# Redesigning a nanobody against an FdxN element excision controlling factor

The starting design is a 125-residue nanobody aimed at a bacterial FdxN element excision controlling factor protein. All three of its binding loops, the CDRs, rest on a patch of target helices and loops. Every structure and outcome here is a model prediction, so experiments might tell a different story.

Target sequence: MADIVIYRETIRKYLQDYANLVASSALETEQAIETEVVFDTEHDHYQLVNVGWQDEHRIYGCVVHIDIKDDKLWIQHNGTELPVAEDLARLGIPKDHIVLGFQAPIRRQYSDFAVN

Starting nanobody: QLQLQESGPGLVKPSETLSLTCTVSGGSVDERFEANGWIRQPPGKGLEWIGHIYFSGSTKYNPSLENRVTISVDTSKNQFSLKLSSVTAADTAVYYCARGLAGLKLLEALRRAYRGQGTLVTVSS

Numbering runs sequentially along each chain, with no antibody scheme. In CDR1, F33 lies against the target's Y14, D17, Y18, L21 and L82, while R32 forms a salt bridge with target D17. In CDR2, Y54 covers target L82, P83 and D87, and K60 pairs with target E81. In CDR3, L101 meets target Y18, L21 and V22, while R111 and R112 reach target L27 and E30, respectively.

Each candidate makes two substitutions in the parent, the best design so far, and is compared with it.

## G103→E + R112→H

Does G103→E + R112→H improve binding to the target?

Prediction: No, it makes binding worse. In the parent, G103 shares a backbone hydrogen bond with target E81, and R112 engages target S25 and E30. The candidate cannot be placed reliably. A glutamate so near the acidic E81 may be repelled, though either substitution could be responsible. The parent stays.

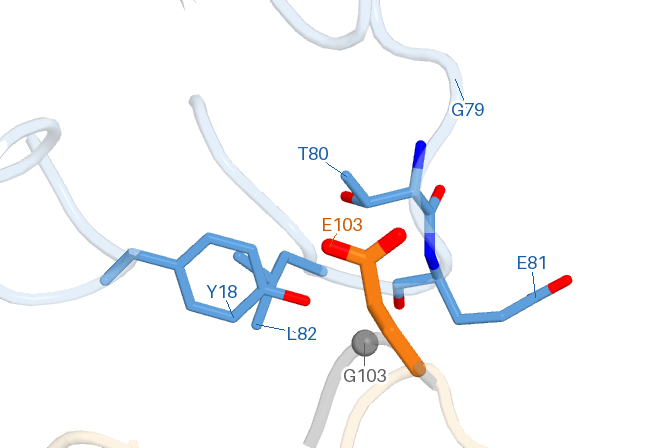
G103→E overlaid on the parent's pose, with the old residue gray, the new side chain orange and target residues including Y18, T80 and E81 blue. Dashes in these pictures mark polar contacts in a single prediction; the text follows the consensus of the predictions, so the two can differ.

## R32→E + F33→M

Does R32→E + F33→M improve or worsen binding?

Prediction: It worsens it. The parent's R32 pairs with target D17, and F33 sits in a largely hydrophobic patch. The new contacts are uncertain, but glutamate could turn attraction to D17 into repulsion, and methionine gives up a flat aromatic face. Neither is kept.

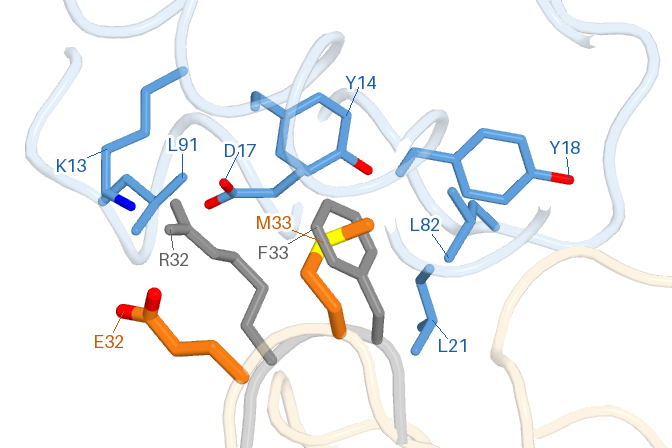
R32→E + F33→M beside target K13, Y14, D17, Y18 and L21.

## R32→E + N36→W

What is the binding outcome of R32→E + N36→W?

Prediction: Impaired binding. The arginine that pairs with target D17 is again replaced by an acid, while binder N36 has no steady target contact to lose. No dependable pose emerges. Two setbacks cast suspicion on R32→E without isolating it, and the parent stands.

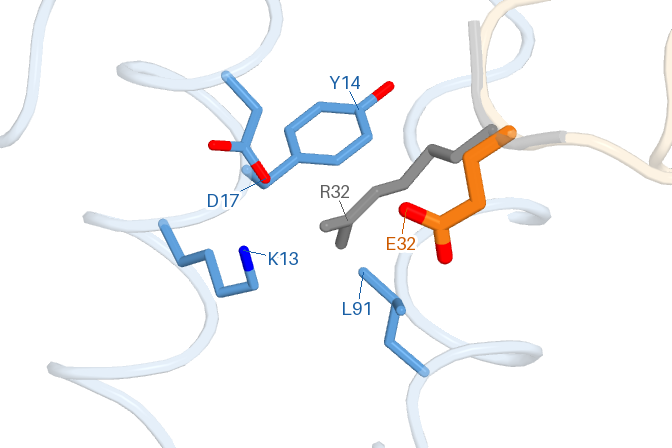
R32→E with target K13, Y14, D17 and L91.

## R32→P + F55→V

Does R32→P + F55→V strengthen binding?

Prediction: Yes. Binder R32 gives up target D17 and L91, leaving proline just grazing target L21. V55 only brushes target R90, where phenylalanine rested. Elsewhere, binder R112 trades packing against target S25 for L27, binder R111 leaves L27, and binder A102 loses its hydrogen bond to target Y18.

These mostly lost contacts do not readily explain the gain. Removing a positive charge near target K13 may help, as may proline's stiffening of the loop. This candidate becomes the parent.

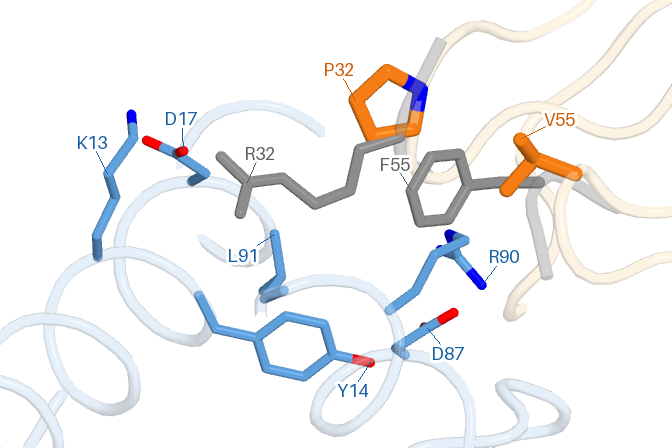
R32→P + F55→V near target K13, D17, R90 and L91.

## F33→R + Y54→R

Is binding better or worse with F33→R + Y54→R?

Prediction: Far worse. The parent's two rings cover much of the site, including target Y14, Y18, L21, L82 and P83. With arginines, the nanobody finds no convincing position, plausibly because burying charges against nonpolar surface is costly. The parent is retained.

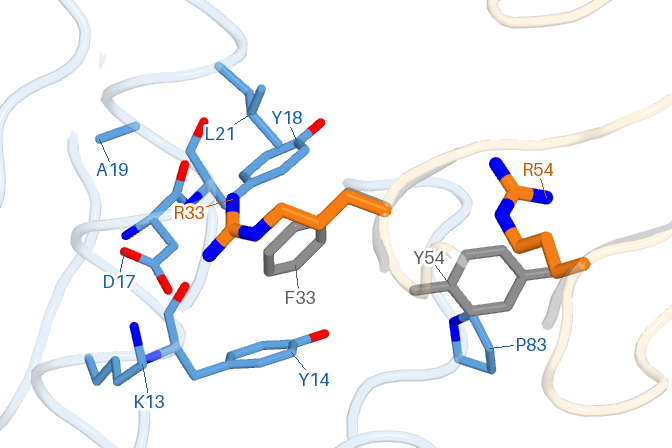
F33→R + Y54→R overlaid on the parent's pose, with target Y14, Y18, L21 and P83.

## S56→D + L101→H

How does binding respond to S56→D + L101→H?

Prediction: It is severely impaired. Binder S56 lightly touches target P83, E86 and R90, and binder L101 rests on target L21. The candidate's placement is unresolved. Aspartate may be unwelcome beside E86, and polar histidine may be a poor partner for L21. Both are dropped.

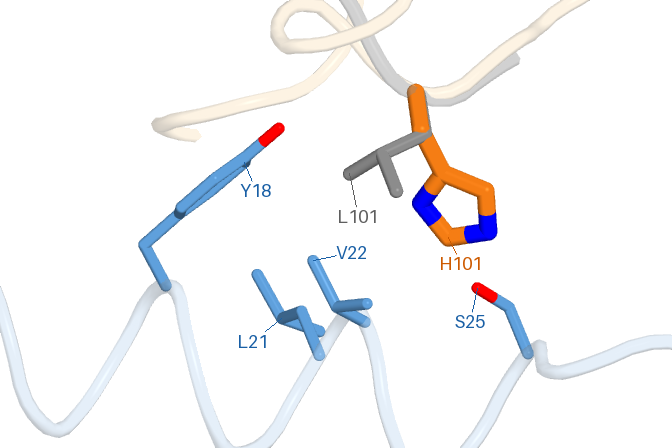
L101→H overlaid on the parent's pose, with target Y18, L21, V22 and S25.

## Y54→F + R112→F

Does Y54→F + R112→F improve binding?

Prediction: Yes, by a large margin. Lacking tyrosine's hydroxyl, F54 loses the hydrogen bond to target D87 and lies against target E81, L82 and P83. F112 makes no lasting contact, whereas arginine reached target L27 and E30.

The pose shifts: binder D30 gains a salt bridge with target R90, binder S58 meets target P83, and binder A102 regains its backbone hydrogen bond to target Y18. The benefit may come from this reseating, though neither substitution can claim it alone. Both carry forward.

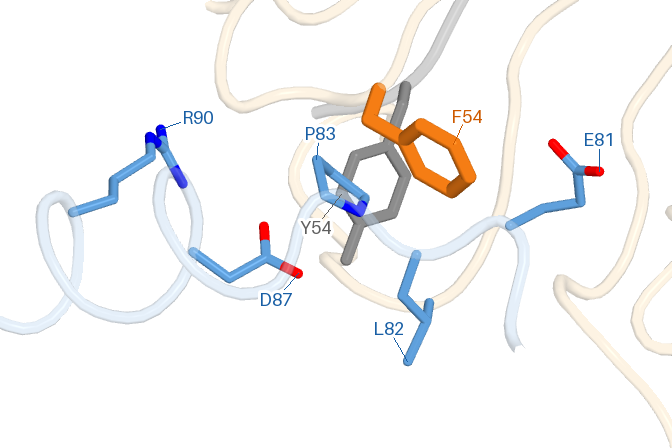
Y54→F among target E81, L82, P83, D87 and R90.

## S56→R + L110→N

Does S56→R + L110→N help or hurt binding?

Prediction: It hurts greatly. Binder S56 sits against target E86, but R56 presses against target R90, bringing like charges together. The nanobody shifts, gaining a hydrogen bond from its H52 to target E81 but losing the D30 salt bridge and the packing of its S58 and R111. Binder position 110 makes no steady contact either way, so repulsion is the more visible suspect. The parent stays.

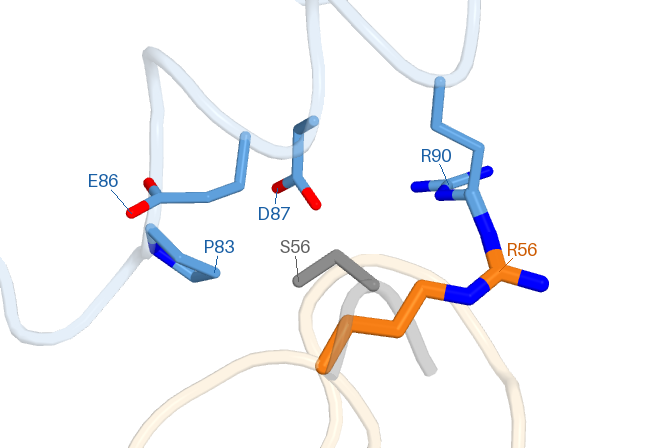
S56→R beside target P83, E86, D87 and R90.

## F54→H + A109→K

What happens to binding with F54→H + A109→K?

Prediction: It is strongly impaired. In the parent, F54 covers target E81, L82 and P83, and A109 just reaches E81. The candidate has no trustworthy pose. Histidine may be too polar for the leucine and proline, though the added bulk of lysine could also matter. Neither is adopted.

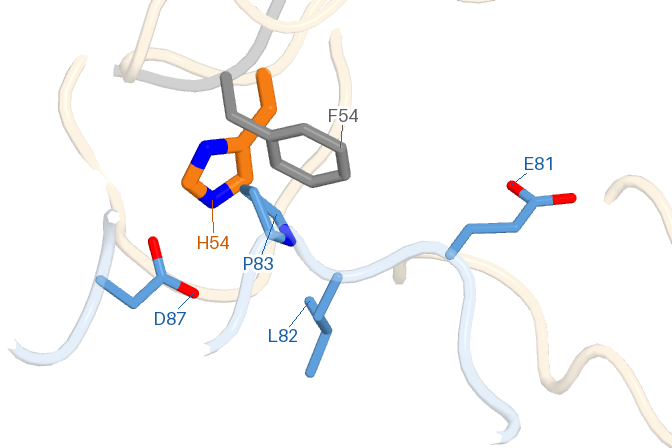
F54→H with target E81, L82, P83 and D87.

## F33→R + L104→N

Does F33→R + L104→N make binding stronger?

Prediction: No, much weaker. Binder F33 nestles among target Y14, D17, Y18, L21 and L82, while binder L104 only skims Y18. The new arrangement is uncertain, but a second steep decline with arginine at 33 suggests that this patch disfavors charge. The parent is unchanged.

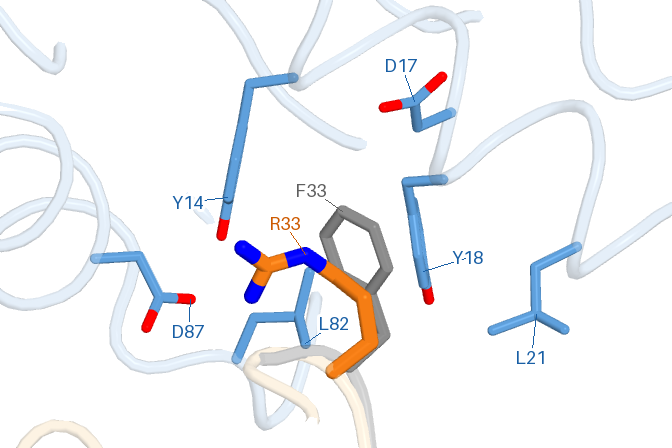
F33→R overlaid on the parent's pose, with target Y14, D17, Y18, L21 and L82.

## F33→E + R111→S

Does F33→E + R111→S improve or worsen binding?

Prediction: It worsens it sharply. The parent's F33 occupies the hydrophobic patch, and its R111 touches target L27 and pairs with target E30. No reliable pose results. Glutamate probably suits the patch poorly, especially beside target D17, and serine is likely too short to replace arginine. Both are discarded.

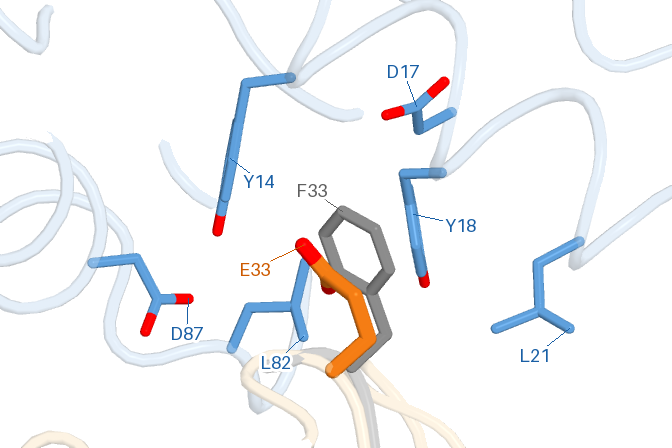
F33→E overlaid on the parent's pose, with target Y14, D17, Y18, L21 and L82.

## F33→W + G103→F

What is the binding outcome of F33→W + G103→F?

Prediction: Greatly impaired binding. W33 keeps all of phenylalanine's partners except target D17. F103 settles on target V22, whereas glycine only grazed target Y18. The contacts do not explain so large a drop, although two bulkier residues might strain the fit. The parent stands.

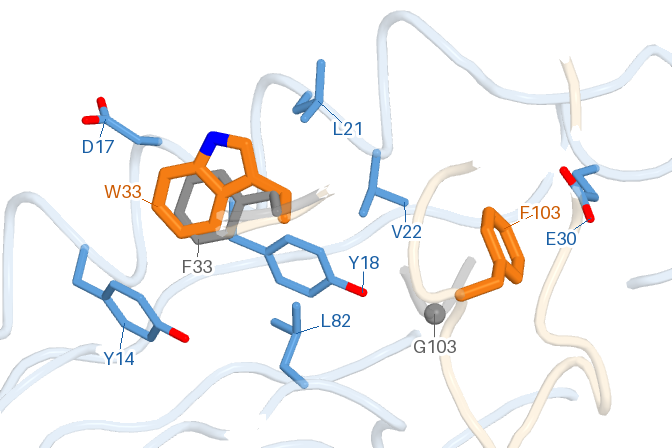
F33→W + G103→F with target Y14, Y18, L21, V22 and L82.

## S58→Y + G103→L

Does S58→Y + G103→L improve binding?

Prediction: Yes. Y58 keeps serine's contact with target P83 and extends to target E86. L103 brushes target Y18, as glycine did, and also T80, while binder F54 comes away from target E81. Tyrosine's broader surface is a plausible source of the gain, but leucine may contribute too. This candidate becomes the parent.

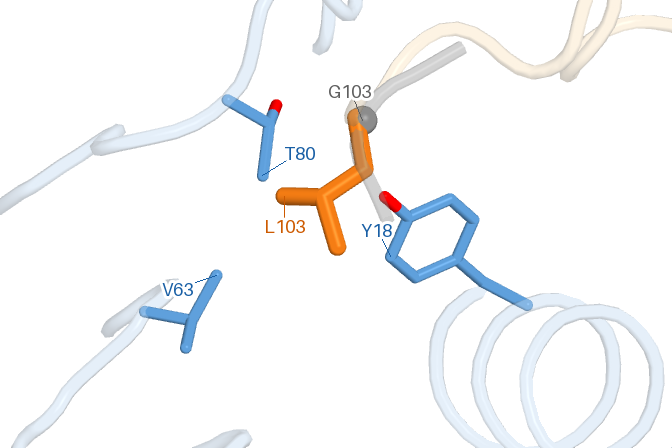
G103→L near target Y18, V63 and T80.

## D30→W + F54→M

Is binding better or worse with D30→W + F54→M?

Prediction: Far worse. The parent's D30 pairs with target R90, and its F54 covers target L82 and P83. The candidate cannot be positioned with confidence. Tryptophan cannot form that salt bridge, and flexible methionine may fit less well than a ring. Neither carries forward.

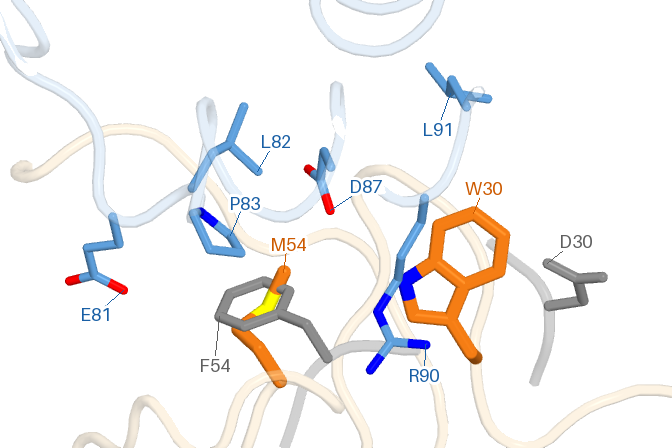
D30→W + F54→M beside target L82, P83, D87 and R90.

## F33→M + A102→H

How does binding respond to F33→M + A102→H?

Prediction: It is impaired. M33 touches the same target residues as phenylalanine. H102 keeps alanine's contact with target E81 but trades L82 for packing and a hydrogen bond with Y18.

The pose shifts, bringing binder L101 onto target Y18. The backbones of binder L103 and L104 hydrogen-bond to target E81, which loses its salbridge partner, binder K60. That loss, or the missing ring, may outweigh the new bonds. The parent is retained.

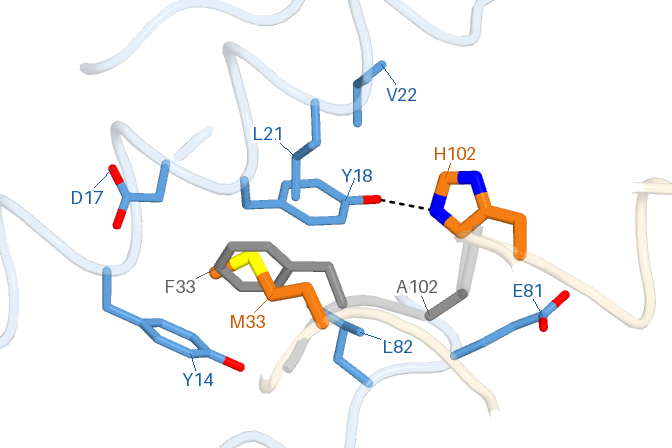
F33→M + A102→H with target Y14, Y18, L21, E81 and L82.

## The resulting design

The best design carries R32→P + Y54→F + F55→V + S58→Y + G103→L + R112→F. It is predicted to bind far better than the start, with moderate confidence in the modelled interface.

Final sequence: QLQLQESGPGLVKPSETLSLTCTVSGGSVDEPFEANGWIRQPPGKGLEWIGHIFVSGYTKYNPSLENRVTISVDTSKNQFSLKLSSVTAADTAVYYCARGLALLKLLEALRFAYRGQGTLVTVSS

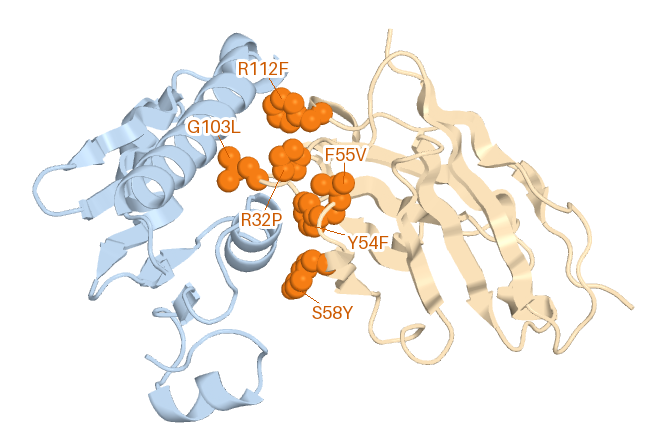
The final complex, with the target pale blue, the binder pale orange and side chains that differ from the start as orange spheres.

## What this target wants from a binder

The predictions favor a hydrophobic center. Phenylalanine at binder position 33 covers target Y14, Y18, L21 and L82, and another at 54 covers target L82 and P83. Around them, leucine at 101 meets target L21 and V22, alanine at 102 fits against target E81 and L82, and tyrosine at 58 spans target P83 and E86.

At the rim, they favor complementary charges: binder D30 opposite target R90, and binder K60 opposite target E81. The best design also keeps a small serine at 56 and the long R111 against target L27, while the starting arginines at 32 and 112 appear dispensable.

Because substitutions come in pairs, the cautions are inferences. The predictions disfavor charge at binder position 33, and neither methionine nor tryptophan there features in an improvement. They also argue against arginine, histidine or methionine at 54, an acid at 32 or 103, and either charge at 56, which lies near both E86 and R90 on the target.